The target is a Uma2 family endonuclease from an unclassified Okeania.

Target sequence: MTQALYRTSFSDFDEFINWYPEESEYHYELHNGVVTQMPKPRGQHSQIAGFLIAELSLEIRHLGLPYFIPKECIVKTDNLSGYEPDVIVVNRDFIQNEPRWEKESTLINPHSALQFELQHTTKKLVYLIK

Starting binder: SEEEEIEKEFQKLAKKVLNNPDGYIVVFVEDDDEKEKILKIYAKLIKFLLKIFSKPYRIKIYIE

Co-folded model of the target and the binder:
Amino acid sequence: MTQALYRTSFSDFDEFINWYPEESEYHYELHNGVVTQMPKPRGQHSQIAGFLIAELSLEIRHLGLPYFIPKECIVKTDNLSGYEPDVIVVNRDFIQNEPRWEKESTLINPHSALQFELQHTTKKLVYLIK
Amino acid sequence: SEEEEIEKEFQKLAKKVLNNPDGYIVVFVEDDDEKEKILKIYAKLIKFLLKIFSKPYRIKIYIE
């Protein structure tokens, strides 16, 4: 009998990452202590993410920047939250200071990356938010 | 011209990014008829953000 229920919350980010399965069929995020199973991206989101990756990679190479774009990465935003950006640009010079990078593909220092998130909306909006 | 419109929209977005002292999120709402134009604006913004990458940025791109 496969148990479908997991712990749905954690008291800190480290417990969440320690729990995260190495060969998970699913991707998870931590939202204010609550584990959220993430849906597969829609085709349009995947297509736009691929475009961004290509454009960013070309510019990084053209300018000789010390950056790279990993396929998957979790970024800690506070002690109870961590997100997987749709596209992320990581500063190679800061990876030496990331203790969870090699084993868990996880960044805990917010200065390590430039992050891109694709959002679905039913309204036409142009705005800046933190 | 289309190029002038793209440059104008890029400058508006870049100004919004610069005016947020704690971080920057750029929002686009797109439909399929304008994808090429919007992607050109994103390309300009991406090049700009890579040049000013001195702090963490989280960029939200809204898709219709």

Every structure and outcome here comes from a prediction, not a measurement.

The starting binder has no reliable placement on the target, so what do the mutations Lys55Arg and Ile63Phe do? The variant ranks better and becomes the baseline. Phe63, on the binder's second strand, nestles against target Gln44, His45, Ile48 and Leu118, and its backbone hydrogen-bonds with Gln119 and Thr121. Binder loop residue Arg55 only grazes target His111, so the aromatic ring is the likelier anchor.

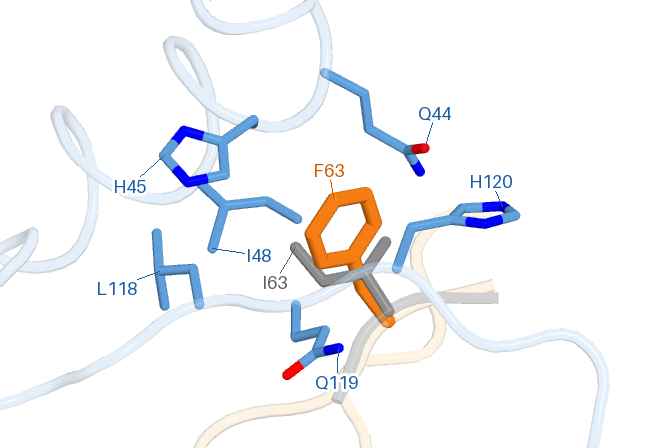
Ile63Phe, with the old side chain gray, the new one orange, and target residues including His45, Ile48 and Leu118 blue. Only one of the repeated predictions is pictured each time, with dashes for its possible hydrogen bonds; the text goes by what most predictions agree on, which may be fewer bonds.

On that strand, Arg58 rests on target Gln115, while Ile61 pairs with target Glu117 and Gln119. How do Arg58Lys and Ile61Pro fare? They underperform in silico, leaving no dependable pose. Proline lacks a backbone amide hydrogen and probably breaks the strand pairing.

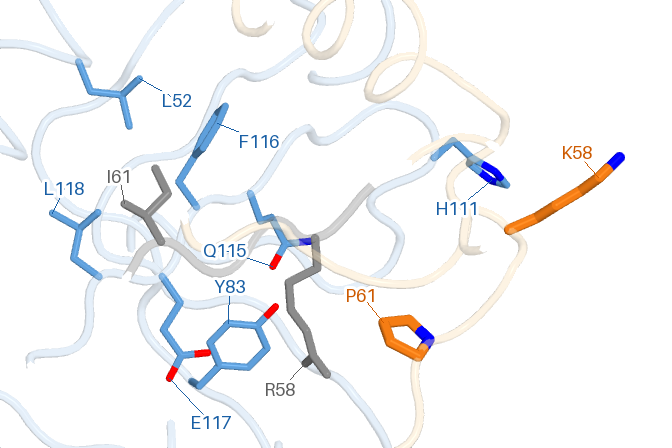
Ile61Pro and Arg58Lys laid onto the earlier pose, near target Gln115, Glu117 and Leu118.

Binder Val17 has no steady partner, Leu49 meets target Phe116, and Arg55 brushes target His111. What follows from Val17Thr, Leu49Phe and Arg55Lys? The variant ranks worse and cannot be placed reliably. A bulkier residue 49 may crowd the binder's second helix against the target, though no mutation is isolated.

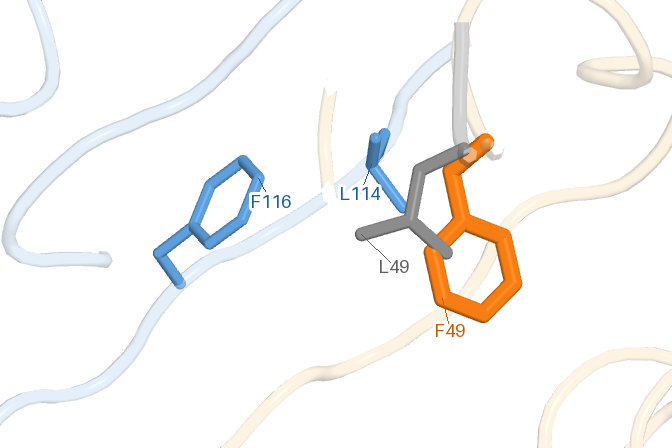
Leu49Phe beside target Leu114 and Phe116.

Binder Ile25 grazes target Tyr127 and Leu128, Phe53 covers target Tyr67, Val89 and Ser112 through Leu114, and Ser54 has no lasting contact. What of Ile25Glu, Phe53Leu and Ser54Asn? They are predicted to be advantageous and are carried forward. Leu53 keeps those partners except Val89, Glu25 and Asn54 touch the target only lightly, and binder Arg58 gains a hydrogen bond to target Tyr83. Some packing disappears elsewhere, so the contacts do not clearly explain the gain.

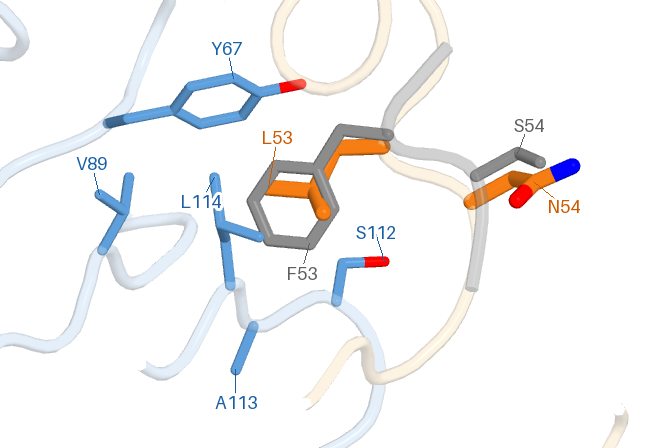
Phe53Leu and Ser54Asn near target Tyr67, Ser112 and Leu114.

Val27, on the binder's first strand, skims target Val126 through Leu128, and Leu53 sits against target Tyr67 and Leu114. Do Val27Ile and Leu53Met change the ranking? Hardly, and the baseline stays. Ile27 meets target Leu125 and Leu128, and Met53 reaches target Val89 through Asn91 but leaves Leu114, perhaps an even trade.

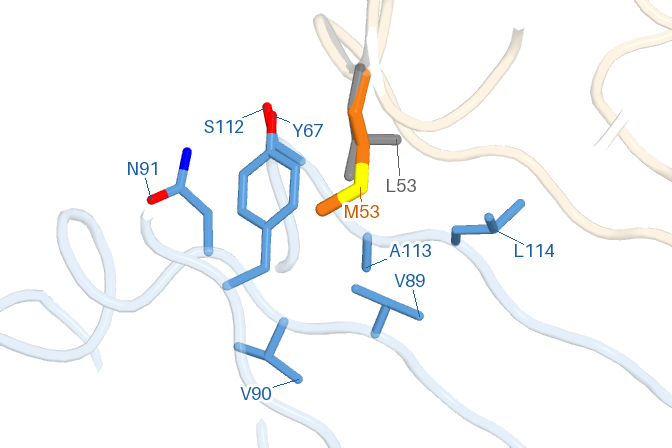
Leu53Met among target Tyr67, Val89, Asn91 and Leu114.

Binder Gln11 has no steady partner, whereas Tyr57 pairs with the backbone of target Ala113 and Gln115. Where do Gln11Glu and Tyr57Leu land? They are inferior by the score. Leu57 keeps the pairing and adds target Leu114, while Glu11 remains unengaged. Loss of binder Arg58's hydrogen bond to target Tyr83 may contribute.

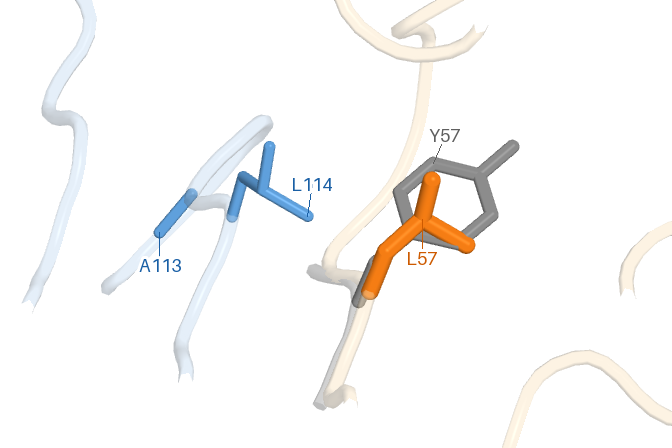
Tyr57Leu beside target Ala113 and Leu114.

With binder Glu25 brushing target Ile129 and Lys130, and Arg58 engaging target Tyr83 and Gln115, what do Glu25Ile and Arg58Glu bring? The variant ranks far worse and loses its defined pose. An earlier baseline docks with Ile25, so suspicion falls on Glu58, whose negative charge could repel target Glu117.

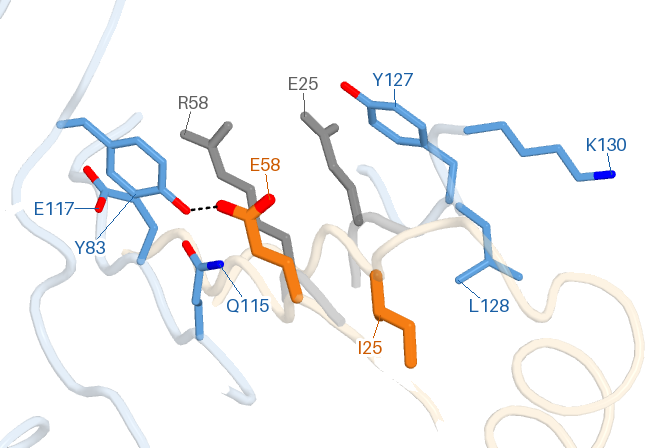
Arg58Glu and Glu25Ile with target Tyr83, Glu117 and Leu128.

Binder Leu53 lies against target Tyr67 and Leu114, Arg58 against target Tyr83, and Phe63 against target His45, Ile48 and Leu118. How do Leu53Ala, Arg58Lys and Phe63Val compare? They are computed to be unfavorable. Lys58 trades Tyr83 for a salt bridge to target Glu117, Ala53 makes only a backbone hydrogen bond to Tyr67, and Val63 no longer reaches Leu118. Reduced hydrophobic burial plausibly outweighs the new polar contacts.

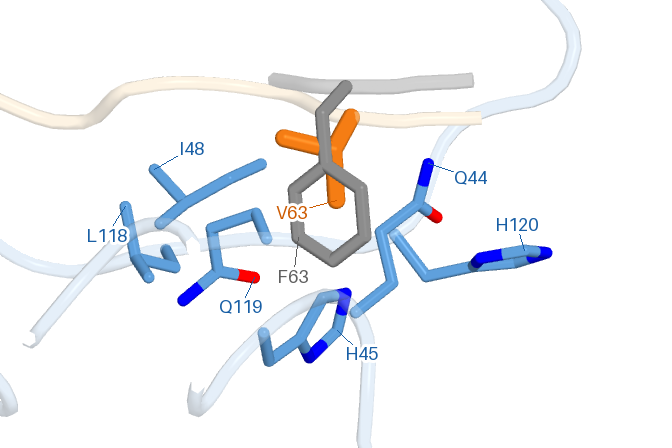
Phe63Val near target His45, Ile48 and Leu118.

Ile46, in the binder's second helix, leans on target Leu56, and terminal Glu64 touches target Gln44 and Lys124. What happens with Ile46Gly and Glu64Gln? The variant ranks far better and becomes the baseline. Gly46 scarcely meets the target, Gln64 hydrogen-bonds to the backbone of target Thr122, and binder Lys35 and Leu39 now rest on the target helix bearing Gln44, Ile48 and Phe51. Removing bulk may let the helices settle together, though either mutation could be responsible.

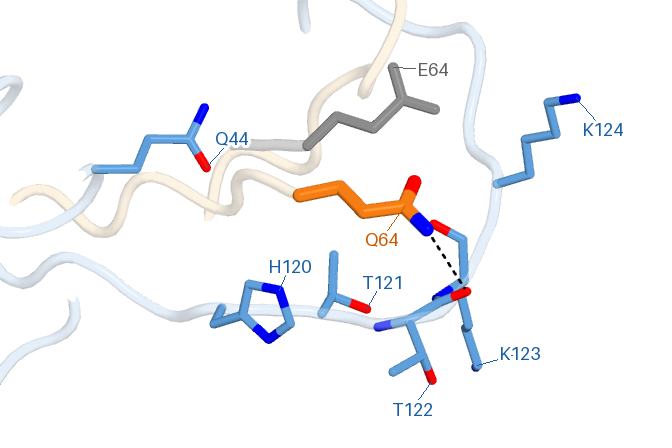
Glu64Gln with target Gln44, Thr122 and Lys124.

Binder Leu39 contacts target Ile48 and Phe51, while Gly46 skims target Leu56, Leu114 and Phe116. What do Leu39Trp and Gly46His do? They are predicted to be severely damaging, and no convincing pose remains. Both add bulk to one helix face, probably more than fits.

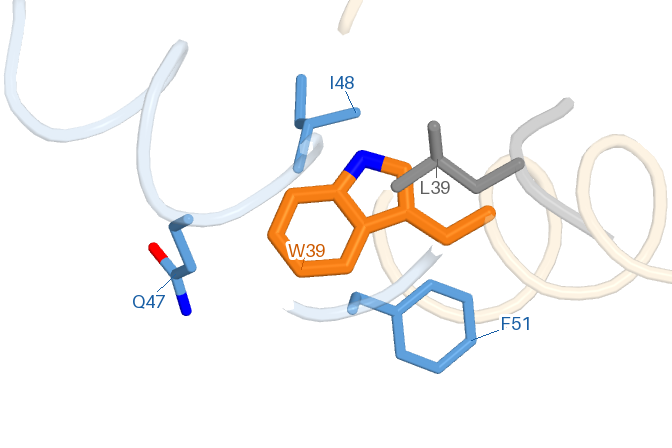
Leu39Trp beside target Gln47, Ile48 and Phe51.

Along the paired strands, binder Tyr57 meets target Ala113 and Gln115, Lys60 grazes target Glu117, and Ile61 covers target Phe116 and Leu118. How do Tyr57Leu, Lys60Thr and Ile61Val rank? Worse than the baseline. The pairing survives and Thr60 meets target Gln119, but the shorter Val61 loses Phe116. That may matter, although Leu57 also appears in an earlier setback.

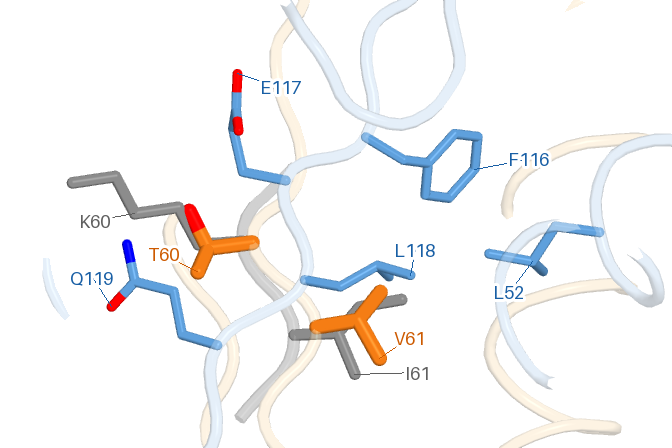
Ile61Val and Lys60Thr along target Phe116 through Gln119.

Lys16, in the binder's first helix, touches target Ile129, and Leu39 spans target Ile48 and Phe51. What about Lys16Glu and Leu39Ala? They are predicted to be tolerated, ranking about level, and are not kept. Glu16 retains Ile129 and Ala39 retains Phe51, suggesting that neither original side chain is essential.

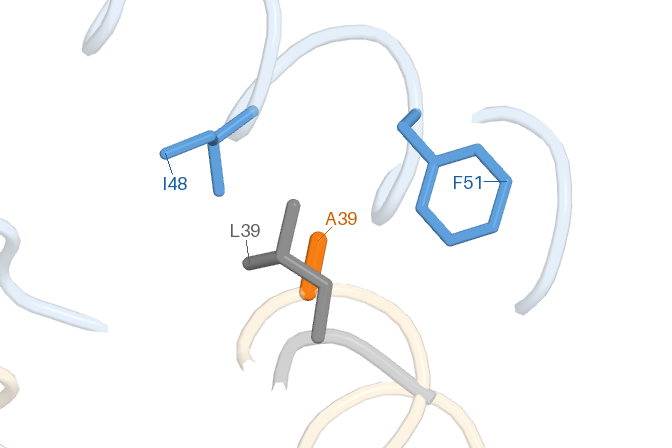
Leu39Ala facing target Ile48 and Phe51.

Binder Leu39 still meets target Ile48 and Phe51, and Leu50 sits among target Leu56, Glu59, Ile60, Tyr67, Val89 and Leu114. What results from Leu39Ile and Leu50His? The variant underperforms by a wide margin in silico, and its pose shifts. Ile39 keeps its partners, but His50 makes only a backbone hydrogen bond to Tyr67. A polar ring probably suits this largely hydrophobic pocket poorly.

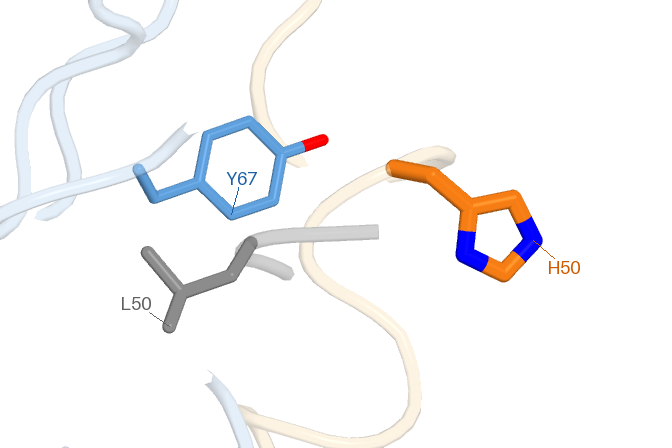
Leu50His near target Tyr67, with the old binder laid onto the new pose.

Given that binder Lys16 rests on target Ile129 and Glu25 now lacks a steady partner, how do Lys16Tyr and Glu25Lys fare? They rank about the same, leaving the baseline unchanged. Tyr16 adds packing and a hydrogen bond at target Lys130, and Lys25 stays unengaged. Both positions appear peripheral.

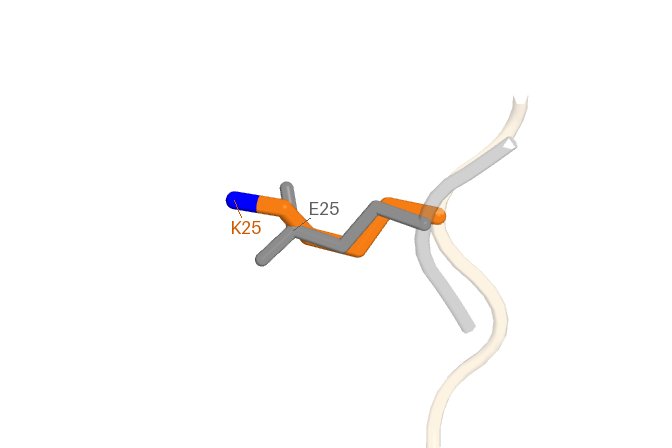
Glu25Lys, with no target residue close enough to draw.

Binder Leu39 lies on target Ile48 and Phe51, and Tyr42 only brushes target Leu52 and Phe116. Where do Leu39Lys and Tyr42Leu land? They are superior by the score and join the baseline. Lys39 keeps the same partners, presumably through its hydrocarbon stem, while Leu42 settles against Leu52 and Phe116. Leucine may fit this nonpolar patch better than tyrosine, but the mutations are not tested separately.

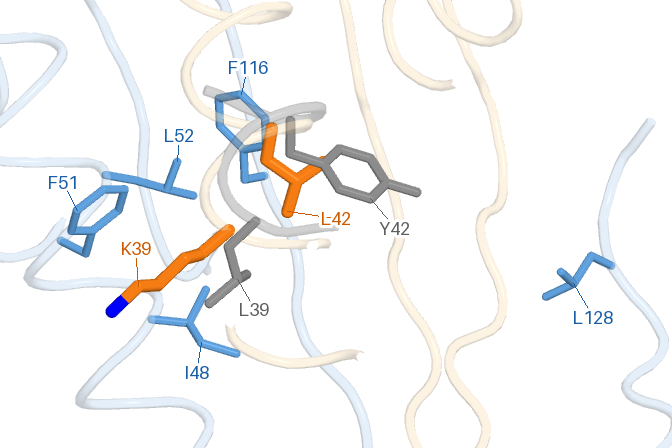
Leu39Lys and Tyr42Leu with target Ile48, Phe51, Leu52 and Phe116.

Binder Lys15 has no lasting contact, Tyr57 pairs with target Ala113 and Gln115, and Lys60 rests on target Glu117. What comes of Lys15Glu, Tyr57Leu and Lys60Thr? The combination is computed to be unfavorable. Pairing persists and Thr60 adds target Gln119, but binder Leu42 loses target Phe116. Every variant with Leu57 ranks worse, for reasons its own contacts do not reveal.

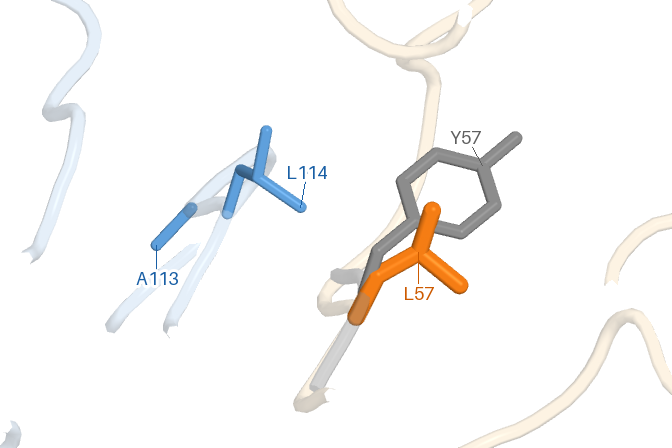
Tyr57Leu next to target Ala113 and Leu114.

Binder Gly46 skims target Leu56, Leu114 and Phe116, and Leu50 fills the pocket around target Ile60, Tyr67 and Val89. How do Gly46Asn and Leu50Val compare? They rank far worse. Asn46 presses on Leu56, and Val50 touches only target Glu59 and Leu65. Added bulk at 46 and an underfilled pocket could both contribute.

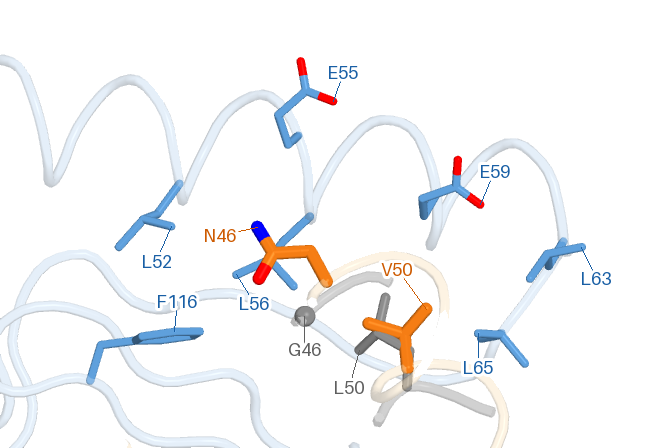
Leu50Val and Gly46Asn near target Leu56, Glu59 and Leu65.

The best design carries Ile25Glu, Leu39Lys, Tyr42Leu, Ile46Gly, Phe53Leu, Ser54Asn, Lys55Arg, Ile63Phe and Glu64Gln. It ranks far better than the start and has a confidently predicted interface.

Final binder: SEEEEIEKEFQKLAKKVLNNPDGYEVVFVEDDDEKEKIKKILAKLGKFLLKILNRPYRIKIYFQ

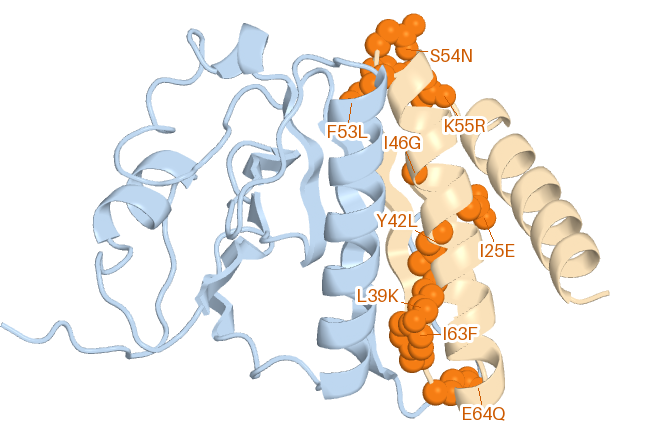
The final complex, with the target pale blue, the binder pale orange and mutated side chains as orange spheres.

The predictions favor a binder whose residues 57 to 63 pair as a strand with target Ala113 through Thr121. On that strand they prefer Tyr57, Arg58 to engage target Tyr83 and Glu117, Ile61 against target Leu118, and an aromatic Phe63 against target His45 and Ile48. Alongside it, they favor leucines at binder positions 42, 50 and 53 to cover hydrophobic target surface, glycine at 46, and Lys47 bridging to target Glu55. Binder positions 16, 25 and 39 accept varied side chains.

Because the mutations come in groups, these preferences are inferences. The predictions argue against proline in the pairing strand, a negative charge at 58, leucine at 57, added bulk at 39 and 46 together, and a polar or shorter residue at 50.